# Designing an antibody Fv against ThiS

The target is the bacterial thiamine biosynthesis protein ThiS.

Target sequence: MITVDDKKIEWFDGMSVADMLEDMEHTEFCAAVRLNSRIVSSPNFSATRIPDHSIIQTLPLIAGG

Starting Fv, numbered sequentially along each chain: VH: EVQLVESGGGLVQPGGSLRLSCAASGFTSSNIRMHWVRQAPGKGLEWVAYINARWGSTSYADSVKGRFTISADTSKNTAYLQMNSLRAEDTAVYYCARNIYYDDGGYISYRSRPFAYWGQGTLVTVSS VL: DIQMTQSPSSLSASVGDRVTITCRASQSIYDYVAWYQQKPGKAPKLLIYSASKLQSGVPSRFSGSRSGTDFTLTISSLQPEDFATYYCQQQGRRSSTFGQGTKVEIK

All structures and binding outcomes here are computed predictions, and none has been tested by experiment.

## Heavy-chain Y102I and light-chain R94F

Problem: Heavy-chain Y102 has no stable target contact, while light-chain R94 forms salt bridges with target D19 and E22. What happens when both become nonpolar?

Solution: The mutant ranks far worse than the start, which is retained. It cannot be placed reliably on the target, so no contacts explain the loss or single out either change.

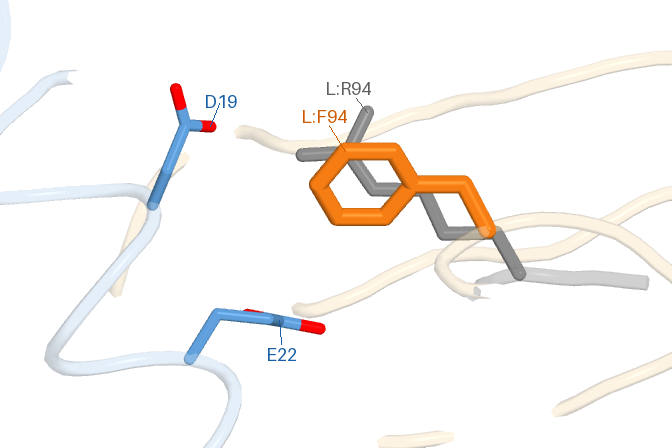
Light-chain R94F beside target D19 and E22, with the old side chain gray, the new one orange and target residues blue. In every panel, a dashed line is a polar contact in that particular model; some don't hold up in repeat predictions, and the text doesn't count them.

## Heavy-chain N99D and light-chain Y30G

Problem: Neither heavy-chain N99 nor light-chain Y30 consistently touches the target. Can an aspartate and a glycine here matter?

Solution: Predicted affinity rises, making this the best design so far. Neither new residue makes a lasting contact. Elsewhere, heavy-chain Y107 and I108 gain packing against target E10 and I9, respectively, while some contacts with target E22 and E28 disappear. The effect may be indirect, through loop shape.

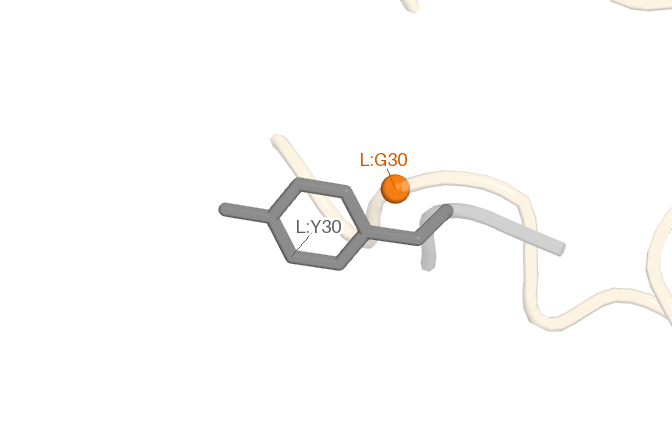
Light-chain Y30G, with no target residue near enough to show.

## Heavy-chain R54K and Y102I, light-chain Q91K

Problem: Heavy-chain R54 now hydrogen-bonds to the backbone of target H26 and T27 and rests against T27. The other two positions lack stable contacts. How do two lysines and an isoleucine fare?

Solution: The mutant ranks better, and all three changes carry forward. Heavy-chain K54 lies against target E28 and bonds to its backbone, while heavy-chain Y50 regains a hydrogen bond to target E22. Lysine may fit this acidic spot better, though the other changes could contribute without touching the target.

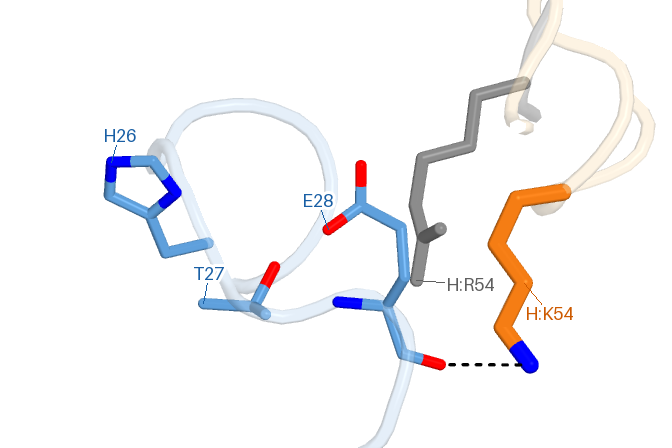
Heavy-chain R54K with target H26, T27 and E28.

## Heavy-chain N52L and I108E, light-chain R93K

Problem: Heavy-chain N52 touches target E22. Heavy-chain I108 packs against target K7 and I9 and pairs with the backbone of K8 and E10. Light-chain R93 touches target F12 and forms salt bridges with D19, E22 and D23. Can leucine, glutamate and lysine take over?

Solution: The predicted loss is large, and the mutant is dropped. With no dependable model of the complex, the cause is uncertain. Lysine keeps the charge but may not span several carboxylates as arginine does.

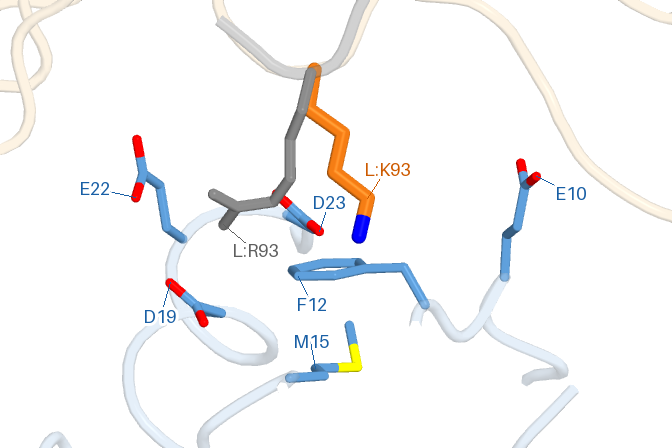
Light-chain R93K overlaid on the earlier design's pose, with target F12, D19, E22 and D23 among the residues shown.

## Heavy-chain Y50F, Y101A and G106R

Problem: Heavy-chain Y50 hydrogen-bonds to target E22. Heavy-chain Y101 bonds to that residue's backbone and covers target D23, M24 and E25, while heavy-chain G106 pairs with the backbone of target K8. What follows from trimming both tyrosines and enlarging the glycine?

Solution: The mutant scores far below the best design so far. Heavy-chain F50 and A101 lose steady contact, and R106 only grazes target K8. Losing hydrogen bonds at all three sites probably costs binding.

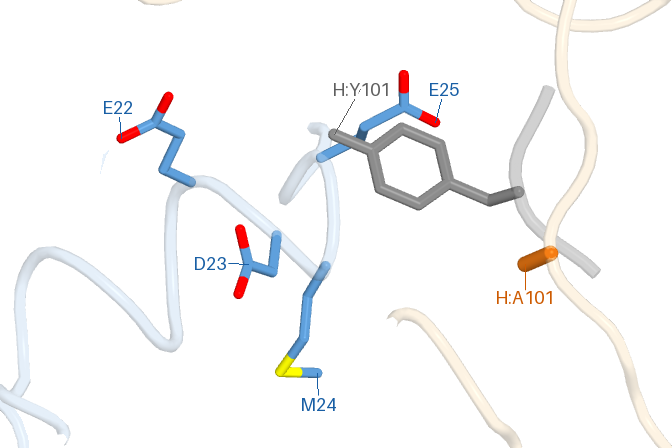
Heavy-chain Y101A with target E22, D23, M24 and E25.

## Heavy-chain K54Y and light-chain R93Y

Problem: Heavy-chain K54 contacts target E28, and light-chain R93 bridges target D19, E22 and D23 beside F12. What do tyrosines offer in place of these charges?

Solution: Predicted affinity falls sharply. Heavy-chain Y54 just brushes target T27, and light-chain Y93 keeps only the packing against target F12. A neutral ring cannot form salt bridges, a likely cost on this acidic surface, although neither change is isolated.

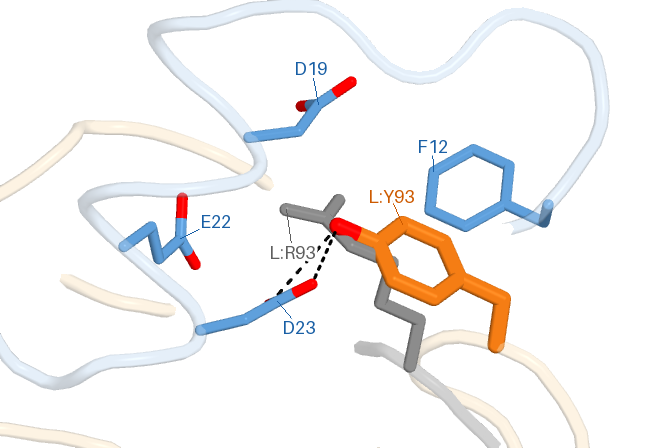
Light-chain R93Y with target F12, D19, E22 and D23.

## Heavy-chain I108M and R113K

Problem: Heavy-chain I108 runs along target K7 to E10, while heavy-chain R113 only skims target E22 and D23. How much do two conservative changes matter?

Solution: They bring a large predicted loss. Heavy-chain M108 keeps the backbone pairing but trades target K7 for M24. Heavy-chain K113 gains a salt bridge to target E25 and a bond to the D23 backbone. Meanwhile, heavy-chain D103 loses its salt bridge to target K7, so a looser hold on the strand may outweigh the additions.

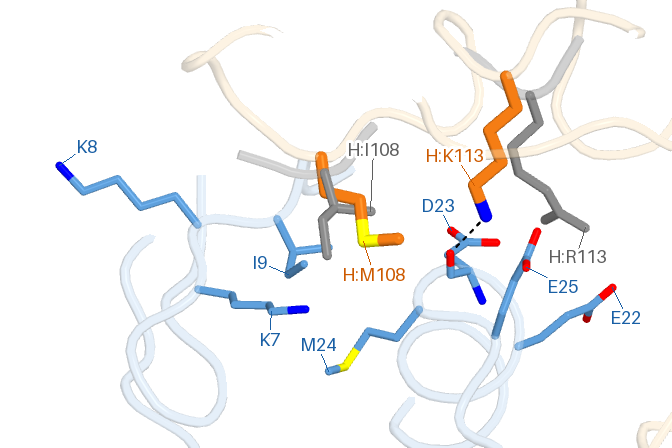
Heavy-chain I108M and R113K with target K7 to I9 and E22 to E25.

## Heavy-chain Y101Q and Y107V

Problem: Heavy-chain Y101 spans target E22 to E25, and heavy-chain Y107 lies against target M1, K8 and E10. What happens with smaller side chains?

Solution: This mutant ranks worse. Heavy-chain V107 keeps its neighbors and adds target I9, but heavy-chain Q101 hardly reaches target D23. The bond between heavy-chain G106 and target K8 also disappears. Either loss could be responsible.

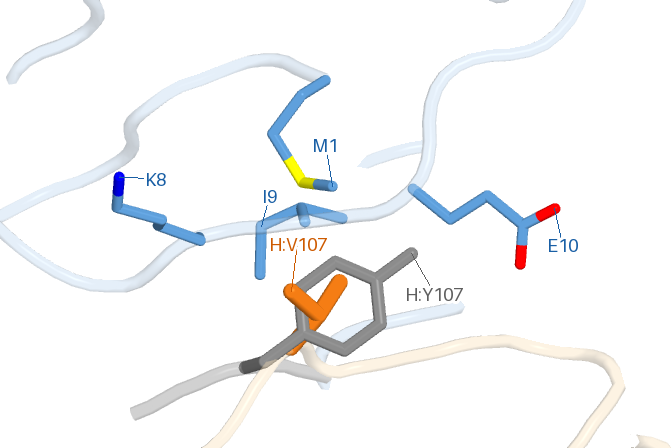
Heavy-chain Y107V with target M1, K8, I9 and E10.

## Heavy-chain S29G, Y50N and S57R

Problem: Heavy-chain S29 hydrogen-bonds to target E28, and heavy-chain Y50 and S57 to target E22. How do glycine, asparagine and arginine compare with these hydroxyl-bearing residues?

Solution: Predicted affinity falls. Heavy-chain R57 forms salt bridges with target D19 and E22, but the other two positions lose contact, and light-chain R94 loses its bridge to target D19. The new arginine may partly displace an interaction instead of adding one.

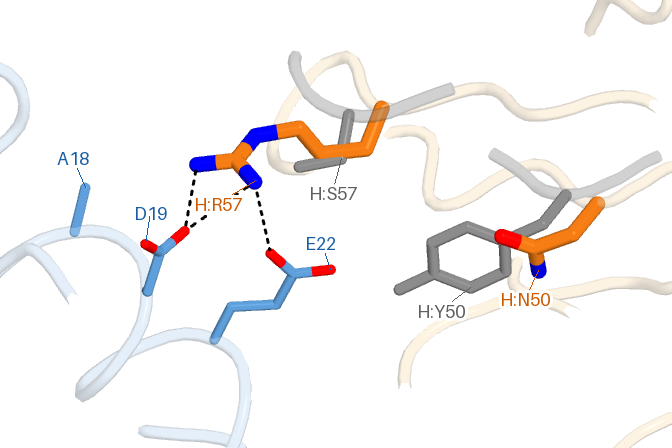
Heavy-chain S57R and Y50N with target A18, D19 and E22.

## Heavy-chain T58I, Y101Q and G106Y

Problem: Heavy-chain T58 has no regular target contact. Heavy-chain Y101 covers target E22 to E25, and heavy-chain G106 pairs with target K8. What do isoleucine, glutamine and tyrosine do here?

Solution: The mutant scores below the best design so far. Heavy-chain I58 stays out of contact, and Y106 keeps the backbone bond. Heavy-chain Q101 touches target M24 and bonds to E25 but leaves E22 and D23. That shift may matter, as may the packing lost between heavy-chain I108 and target K7.

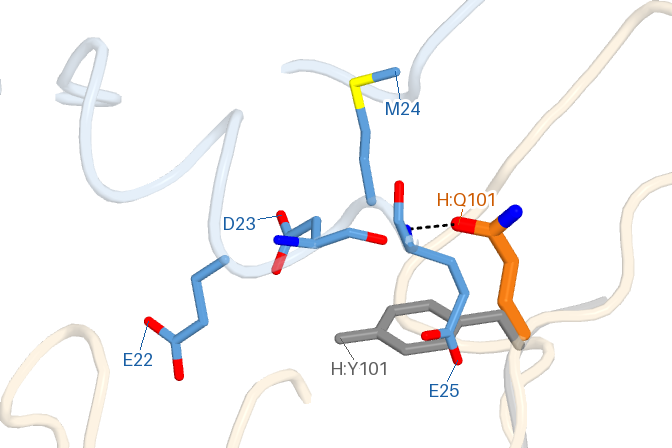
Heavy-chain Y101Q with target E22, D23, M24 and E25.

## Heavy-chain Y101S and light-chain R94Y

Problem: Heavy-chain Y101 lies across target E22 to E25, and light-chain R94 bridges target D19 and E22. What if the first loses a ring and the second gains one?

Solution: Predicted affinity is about unchanged, and neither change is kept. Heavy-chain S101 hydrogen-bonds to target E25 and the D23 backbone, and light-chain Y94 to target D19. Heavy-chain R113 gains salt bridges with target E22 and D23. These polar contacts plausibly offset those removed.

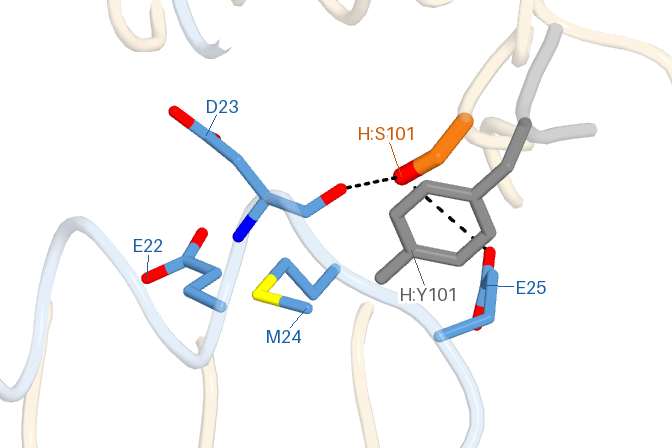
Heavy-chain Y101S with target E22, D23, M24 and E25.

## Heavy-chain S112N and light-chain R94F

Problem: Heavy-chain S112 makes no lasting target contact, and light-chain R94 still bridges target D19 and E22. How does phenylalanine fare when paired with this asparagine?

Solution: The result is a predicted gain, and both changes are kept. Light-chain F94 rests against target E22, while heavy-chain N112 has no stable contact. Heavy-chain N52 gains a hydrogen bond to target E22, and heavy-chain W55 reaches target A18, suggesting a closer fit on the helix.

This design contains both heavy-chain Y102I and light-chain R94F, which together rank far worse in the starting sequence. Their effect evidently depends on the other changes present.

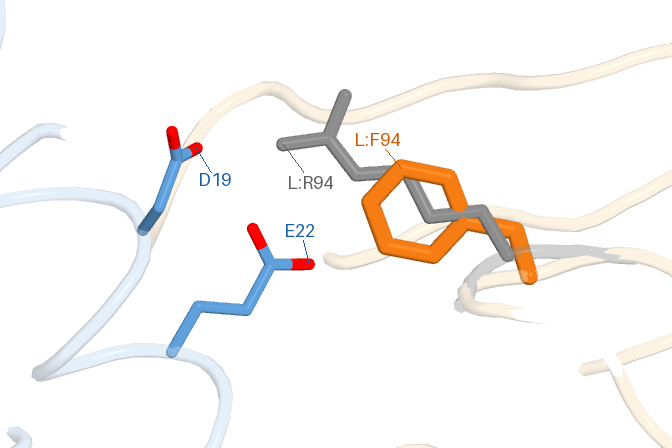
Light-chain R94F with target D19 and E22.

## Heavy-chain W55R, Y101D and I108Y

Problem: Heavy-chain W55 sits against target A18, L21, E22 and F45. Heavy-chain Y101 covers target E22 to E25, and heavy-chain I108 follows target K7 to E10. What comes of two charges and a tyrosine here?

Solution: The mutant ranks worse. Heavy-chain Y108 preserves the strand contacts, but heavy-chain R55 loses target A18 and F45, and heavy-chain D101 lies near the equally negative target E25. Reduced packing and charge repulsion are likely costs, along with salt bridges lost at target K7 and E22.

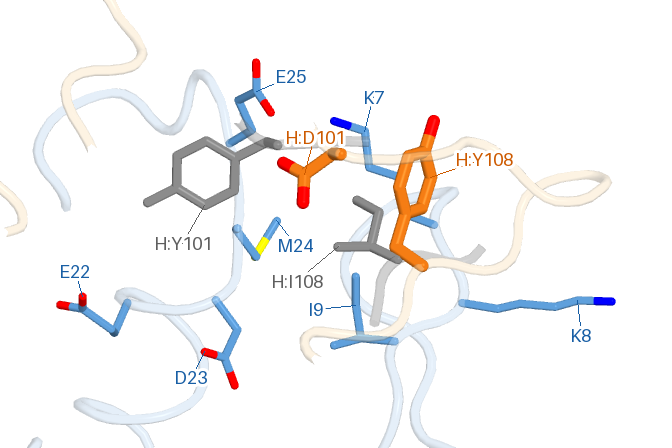
Heavy-chain I108Y and Y101D with target K7 to I9 and E22 to E25.

## Heavy-chain S57T and Y107T, light-chain R93A

Problem: Heavy-chain S57 bonds to target E22, heavy-chain Y107 touches target M1 and K8, and light-chain R93 bridges target D19, E22 and D23. How do two threonines and an alanine compare?

Solution: Predicted affinity falls steeply. Heavy-chain T107 adds packing against target I9, but heavy-chain T57 loses its bond, and light-chain A93 retains only target F12. The missing salt bridges probably contribute, consistent with the other mutants that replace this arginine.

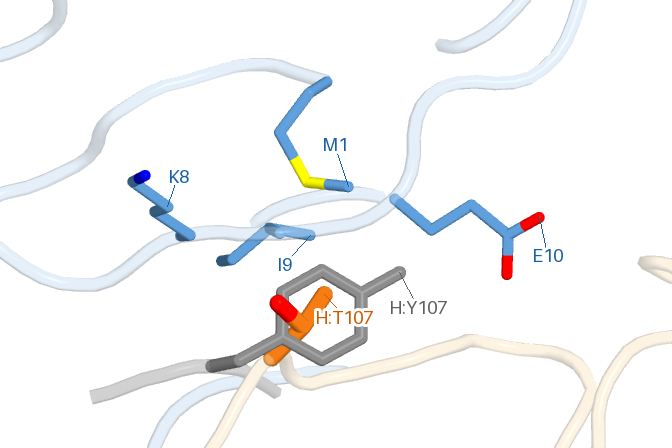
Heavy-chain Y107T with target M1, K8, I9 and E10.

## Heavy-chain Y50R and Y101N

Problem: Heavy-chain Y50 hydrogen-bonds to target E22, and heavy-chain Y101 spans target E22 to E25. Do arginine and asparagine suit this acidic stretch?

Solution: The mutant scores far below the best design so far. Heavy-chain R50 forms a salt bridge with target E22, and heavy-chain N101 bonds to target E25. However, heavy-chain W55 and light-chain F94 stop packing against target E22, so the new polar contacts may come at the expense of the surrounding fit.

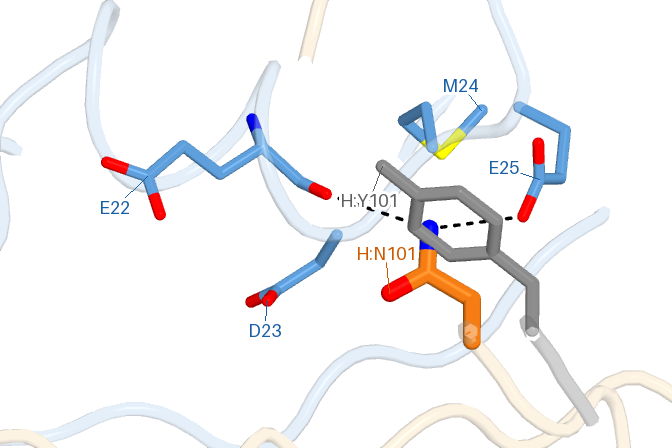
Heavy-chain Y101N with target E22, D23, M24 and E25.

## The final design

The overall best carries heavy-chain R54K, N99D, Y102I and S112N with light-chain Y30G, Q91K and R94F. It ranks far better than the start, and its interface is predicted with confidence.

Final sequence: VH: EVQLVESGGGLVQPGGSLRLSCAASGFTSSNIRMHWVRQAPGKGLEWVAYINAKWGSTSYADSVKGRFTISADTSKNTAYLQMNSLRAEDTAVYYCARDIYIDDGGYISYRNRPFAYWGQGTLVTVSS VL: DIQMTQSPSSLSASVGDRVTITCRASQSIGDYVAWYQQKPGKAPKLLIYSASKLQSGVPSRFSGSRSGTDFTLTISSLQPEDFATYYCQQKGRFSSTFGQGTKVEIK

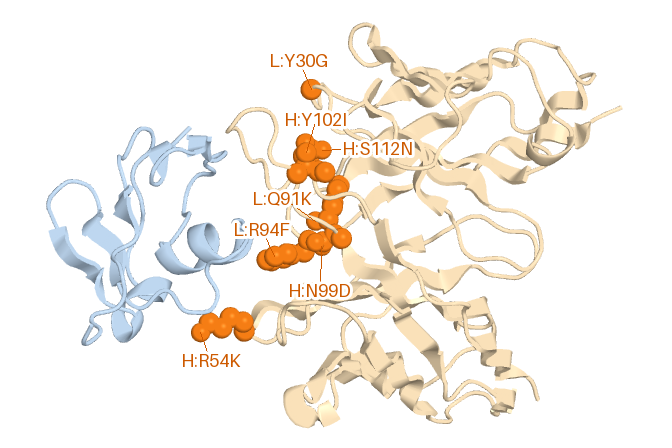
The final complex, with the target pale blue, the binder pale orange and side chains that differ from the start as orange spheres.

## What ThiS wants from a binder

Every mutant combines changes, so preferences at single positions are inferences.

At the target's acidic helix, the predictions favor arginine at light-chain 93 to bridge target D19, E22 and D23. They also favor neutral hydrogen-bond donors around target E22, as in heavy-chain Y50, N52 and S57, and a large aromatic at heavy-chain 55 against target A18, L21 and F45. Light-chain 94 can be phenylalanine in a suitable background.

Along the following target loop, heavy-chain K54 meets target E28, and heavy-chain Y101 provides broad coverage. Among mutants replacing that tyrosine, only the one with serine holds level.

At the target's strand, the favored design pairs backbones through heavy-chain G106 and I108, packs that isoleucine against target K7 and I9, and matches target K7 and E10 with heavy-chain D103 and R111.

The predictions argue against replacing light-chain R93 or heavy-chain Y50 and I108, placing a negative charge beside target E25, or adding salt bridges at the cost of existing packing and hydrogen bonds.